# Substitutions in a minibinder against human C11orf68

The target is human UPF0696 protein C11orf68: EDGFTAEHLAAEAMAADMDPWLVFDARTTPATELDAWLAKYPPSQVTRYGDPGSPNSEPVGWIAVYGQGYSPNSGDVQGLQAAWEALQTSGRPITPGTLRQLAITHHVLSGKWLMHLAPGFKLDHAWAGIARAVVEGQLQVAKVSPRAKEGGRQVICVYTDDFTDRLGVLEADSAIRAAGIKCLLTYKPDVYTYLGIYRANRWHLCPTLYESRFQLGGSARGSRVLDRANNVELT

The starting minibinder is: SVTIRVEIRKGDRTYRFYWVVDSPEELRRFIEWILEWLRYLGVDEVTVEVKADSPEEAREIAEILRELFKELGFKDVTIRVEGDKVEVTGTL

This is the structural model for those sequences.
């Protein structure tokens, strides 16, 4: 292995951000059209580069659903990166608290719950459940990667607008579980992505802030959520 | 630590990546790996900007990047070294 698997996946995801997206926008599209859209563009059949036989003839970077209340986040990413570079040369300690404060200062607060599923009916079913939860207002915005290669897992990202709002992050986890999702979920603040922190690093920063595991009958929320930084169960 | 910015042009699309690596060994391996990947993908132009820990290290990194771009078949290679920063651009 090349030792840069996480960085490679991050680079591919960033490249996808720049290609066209397939979007169902509940702010401008009636909810009654959602089921037809889901049937036309199942993520297991939408191809990254427009393969023959797929529903799309052009490249697709992401398939997304925007909820009625979705308000695009704007953050000072350039200022964030400049401050991060200055901090690294300052000699001052870099800790998870440092990253949290940079994110707050520069208003880069979004984060996402992630799930990885193989192409097929289970992926398409999970995506449909998430998309309905977004259109119905239990979640704000989600995206799923298209099919890029045979056998490769695809990712569903469910966004929250403030990773420092623990209750809001946990409410999103509950909404995902209410949509019938039983797989492992991991939560990653976007600030780590913008600063190039994808895996183990010299500052011991953990880009995965929370893990959620489905638990039938174990809690009112239907999951156990672990705070990875403090190794503390939250539920 | 060494900050790496990579800007990639393919057709009318531009992609931008930002990384931090911990050692010179990681820097060399990462840059070689990313350039090989981009060559495989058939991109048009690649710009690599590296912020080093010192001007002396920046000059050393500039020569490493020059060799890698040349070995991997990049053309029209330009290199700028200013203080502790290196910028290398090449085309395929």

All structures, and every judgment of whether a substitution helps, harms or preserves binding, are computed rather than measured.

## Trial 1: W33L and K51W

W33L and K51W seem inconsequential for predicted binding. Neither the starting design nor this variant, altered in helix 1 and strand 3, can be placed reliably on the target. The starting design remains the reference, the best design so far.

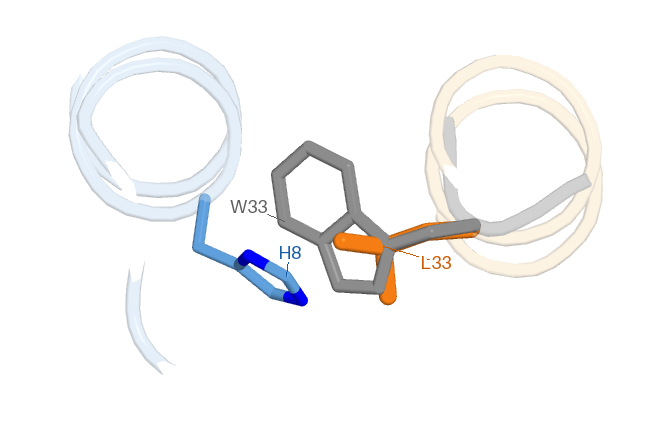
W33L near target His8, with the old binder overlaid on the new pose, the old side chain gray, the new orange and the target blue. Dashes in these pictures mark polar contacts in a single prediction; some don't hold up in repeat predictions, and the text doesn't count them.

## Trial 2: R16T and W33L

With R16T and W33L, predicted binding goes up, and both enter the reference. The binder now has a pose: its Leu33 rests against target His8 and Ala11, while its Thr16 grazes target Gln81. Leucine may fit this helical surface better than bulky tryptophan, although it was not enough alongside K51W.

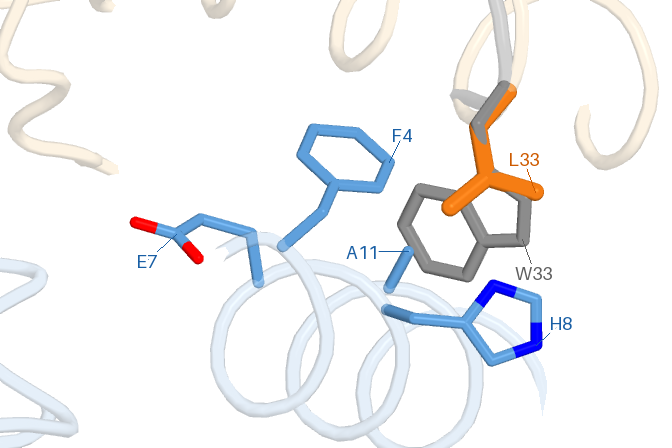
W33L beside target Glu7, His8 and Ala11, with the old binder overlaid on the new pose.

## Trial 3: F30W

The helix 1 substitution F30W greatly strengthens predicted binding and is kept. Phenylalanine meets only target Glu7, whereas tryptophan also covers Ala6 and Ala10, whose small side chains plausibly leave room for the larger ring. Binder Arg5 also gains a hydrogen bond to target Gln81.

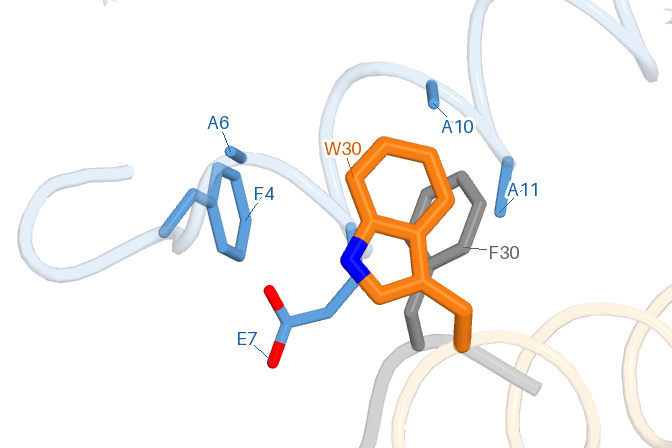
F30W beside target Ala6, Glu7 and Ala10.

## Trial 4: K10R and W30F

Placed in the reference, K10R and W30F appear neutral for modelled binding and are not kept. Binder Arg10 hydrogen-bonds to the backbone of target Met18, which lysine only brushed, while binder Phe30 gives up target Ala6. A gain and a loss may cancel, though other contacts also shift.

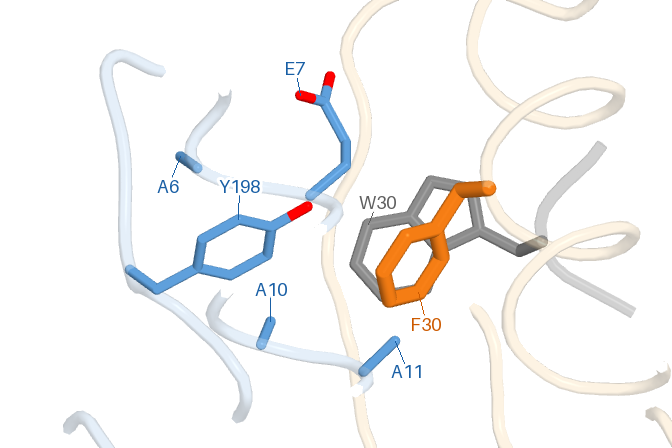
W30F beside target Ala6, Glu7 and Ala10.

## Trial 5: V20I and W30F

If V20I and W30F are made, predicted binding probably goes down, so the reference stands. In strand 2, binder Ile20 settles against target Trp203 but loses valine's faint contacts with target Trp84, Leu195 and Gly196. The smaller ring at position 30 again leaves target Ala6, so either substitution could be responsible.

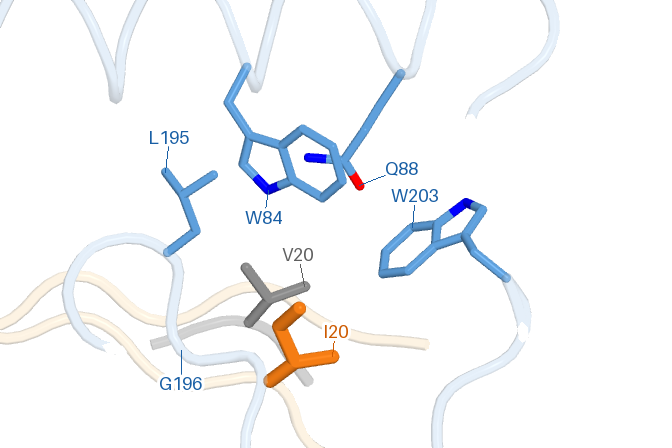
V20I among target Trp84, Leu195, Gly196 and Trp203.

## Trial 6: E26K and W30F

The helix 1 pair E26K and W30F strengthens computed binding and is carried forward. Binder Glu26 had no stable partner, but Lys26 and nearby Arg29 both lie against target Phe4. Long, positively charged side chains suit an aromatic ring, which may outweigh the lost contact with target Ala6.

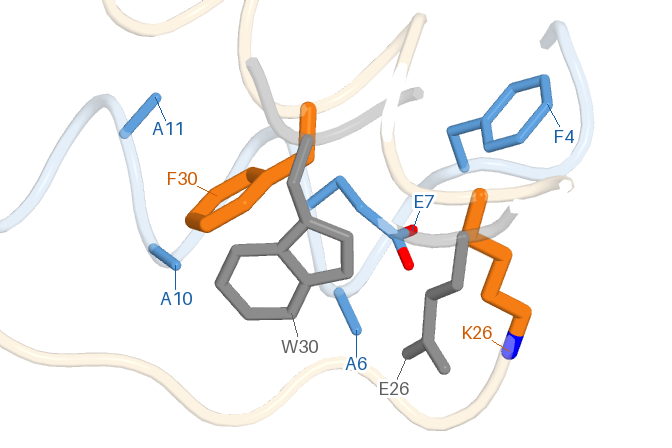
W30F and E26K near target Phe4, Glu7 and Ala10.

## Trial 7: K10L, T16R and K26E

K10L, T16R and K26E together seem strongly unfavorable to predicted binding and are discarded. Binder Leu10 and Arg16 only skim target Met18 and Gln78, respectively. The contacts with target Phe4 vanish, and binder Glu26 approaches the similarly charged target Glu7 without a compensating partner. This may be costly despite new salt bridges from binder Arg5 and Arg29.

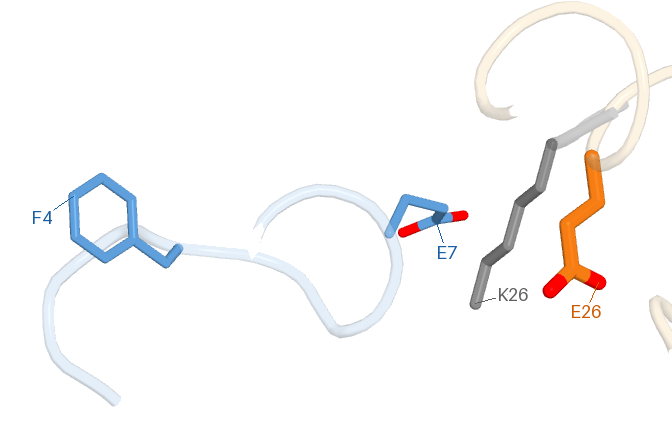
K26E near target Phe4 and Glu7.

## Trial 8: T16R, K26E and F30W

With T16R, K26E and F30W, predicted binding falls, and the reference is unchanged. Binder Trp30 regains target Ala6, but binder Arg16 and Glu26 find no lasting partners. The larger ring apparently cannot offset losses that include the contacts with target Phe4.

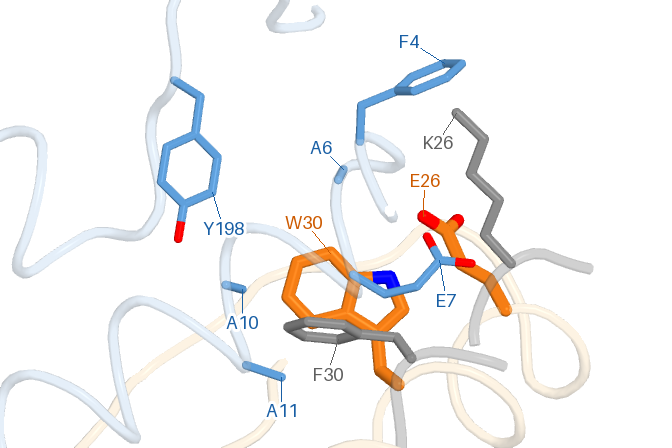
F30W and K26E near target Phe4, Ala6, Glu7 and Ala10.

## Trial 9: E7W, T16R and K26E

The combination of E7W, T16R and K26E leaves modelled binding about as it is and is not adopted. Binder Trp7 and Arg16 make no persistent contact. Binder Glu26 again loses target Phe4 and nears target Glu7, but now forms a hydrogen bond with target Tyr198 and a salt bridge with Arg199. Glutamate thus seems tolerable when it reaches these partners.

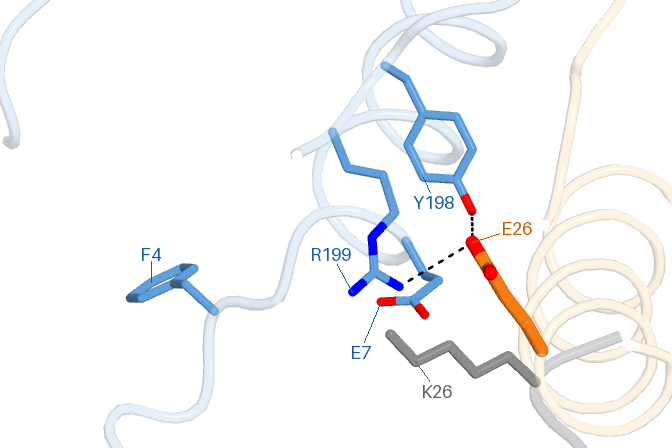
K26E near target Glu7, Tyr198 and Arg199.

## Trial 10: T16R

T16R alone appears favorable to predicted binding and joins the reference. The restored arginine only grazes target Gln78, where threonine had no stable contact. The benefit may be indirect, since binder Arg5 gains a salt bridge to target Glu85.

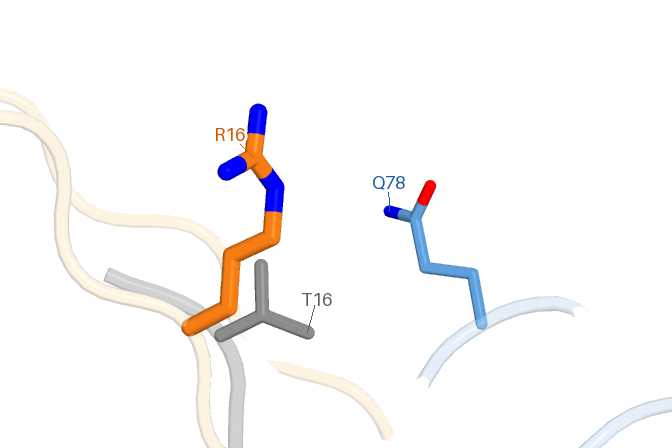
T16R near target Gln78.

## Trial 11: K10R and K26E

When K10R and K26E are made, predicted binding rises, and both are retained. Binder Arg10 hydrogen-bonds to the backbone of target Met18, plausibly because arginine reaches farther than the unengaged lysine. Binder Glu26 trades target Phe4 for a hydrogen bond to Tyr198 and a salt bridge with Arg199, though target Glu7 remains close. Neither substitution can be credited alone.

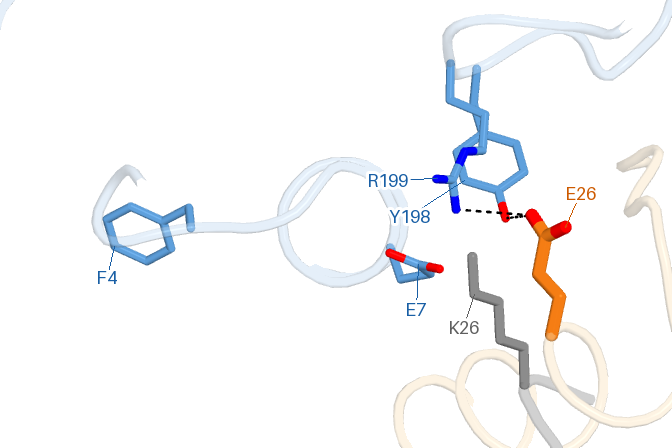
K26E among target Phe4, Glu7, Tyr198 and Arg199.

## Trial 12: R5L and R10K

The strand 1 pair R5L and R10K sharply weakens computed binding and is rejected. Leucine cannot replace arginine's salt bridge to target Glu85, and lysine loses the backbone bond to target Met18. Removing both polar anchors may loosen the strand.

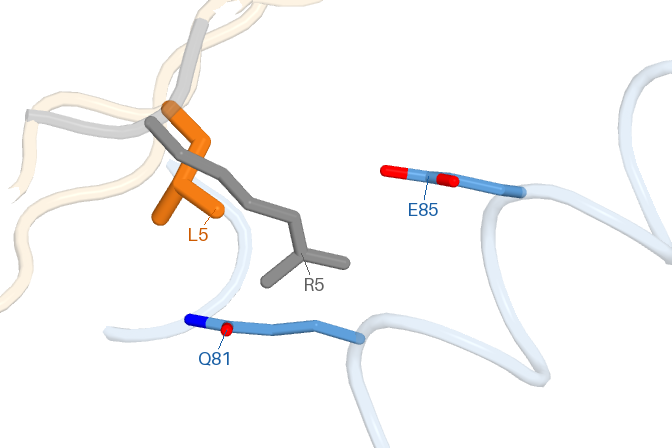
R5L near target Gln81 and Glu85.

## Trial 13: R10K and Y40R

R10K and Y40R seem to matter little for predicted binding, and the reference stays. Binder Lys10 loses the bond to target Met18, and Arg40, in helix 1, gives up tyrosine's marginal contact with target Tyr49. The backbone bond therefore looks dispensable here, pointing to R5L as the likelier cause of the preceding loss.

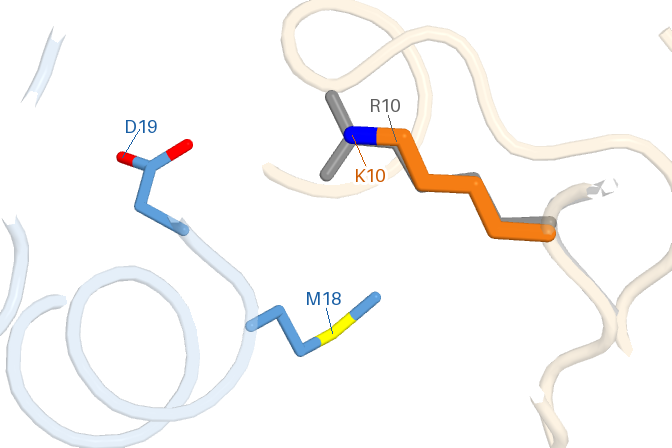
R10K near target Met18 and Asp19.

## Trial 14: R10K and L33F

With R10K and L33F, modelled binding drops steeply, and neither is kept. Binder Lys10 is again unengaged. Binder Phe33 contacts target His8 and Ala11 rather than Glu7 and His8, while binder Val21 and Glu26 lose contacts with target Tyr198. Since R10K was tolerated alongside Y40R, the bulkier ring may be displacing the binder.

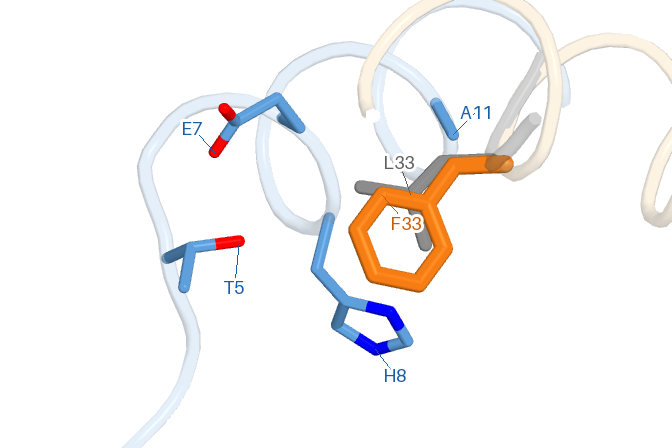
L33F beside target Glu7, His8 and Ala11.

## Trial 15: R10K and D22S

R10K with the loop substitution D22S greatly weakens predicted binding, and both are set aside. Binder Asp22 lay lightly against target Arg202, whereas serine brushes target Ala200. The bond to target Met18 and the salt bridge to target Glu85 also disappear. Lost attraction to Arg202 may contribute, but so faint a contact hardly explains so large a drop.

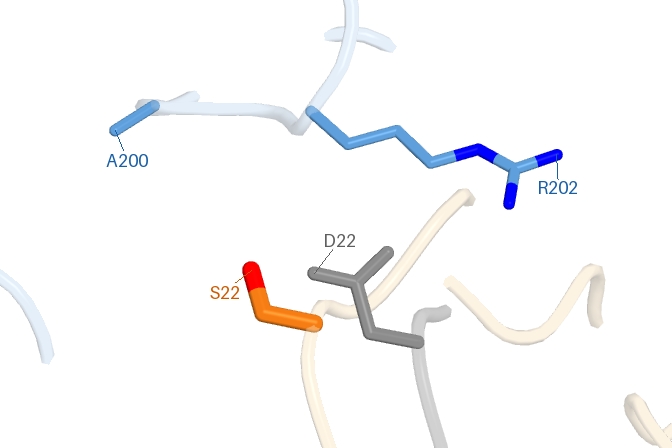
D22S near target Ala200 and Arg202.

## Trial 16: Y15W and V20T

Y15W and V20T appear slightly favorable to predicted binding and are adopted. Binder Trp15 lies against target Met18, as tyrosine did. Binder Thr20 keeps valine's backbone pairing with target Gly196 and contact with Trp203, and adds hydrogen bonds to target Trp84 and the Leu195 backbone. A hydroxyl on a valine-sized side chain plausibly suits this site, although the two substitutions are not tested separately.

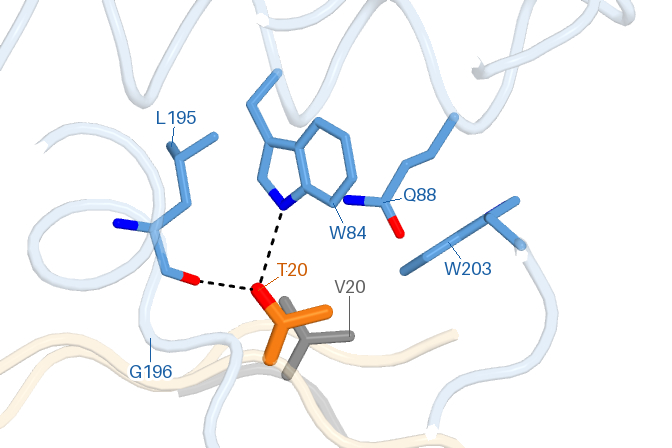
V20T among target Trp84, Leu195, Gly196 and Trp203.

## The design with K10R, Y15W, V20T and W33L

The best design comes from trial 16 and has a confidently modelled interface, with far better predicted binding than the start: SVTIRVEIRRGDRTWRFYWTVDSPEELRRFIELILEWLRYLGVDEVTVEVKADSPEEAREIAEILRELFKELGFKDVTIRVEGDKVEVTGTL

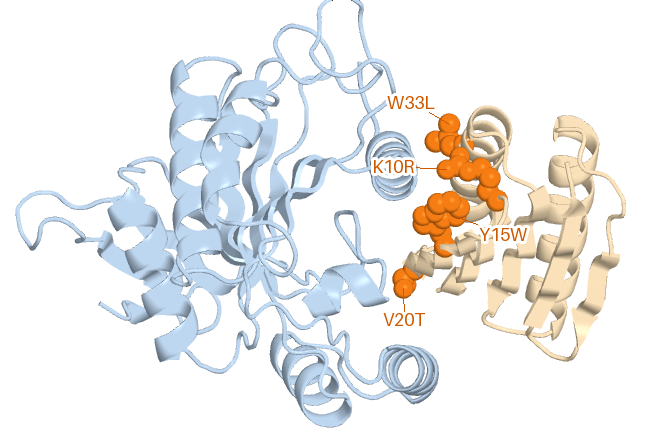
The final complex, with the target pale blue, the binder pale orange and the side chains that differ from the start as orange spheres.

The predictions favor a hydrophobic binder face against the target helix from Glu7 to Met18. Binder Phe30, Leu33, Ile34, Trp37, Leu38 and Leu41 supply it from helix 1, joined by Trp15, Phe17 and Trp19 from strand 2. Position 33 does best with leucine, while tryptophan at position 30 helps in one background but is not required.

Around this face, they favor matched polar partners: binder Arg5 for target Glu85, Asp22 for target Arg202, and Arg29 for target Glu7. Binder position 26 accepts glutamate that reaches target Tyr198 and Arg199, or lysine against target Phe4. Arginine at position 10 offers an apparently optional bond to the target backbone, and position 20 suits a compact residue such as threonine, pairing with target Gly196.

Although the evidence comes from combined substitutions, the predictions argue against aromatic bulk at binder position 33, removing the charge at 5 or 22, leaving Glu26 unpartnered beside target Glu7 and, more tentatively, isoleucine at 20.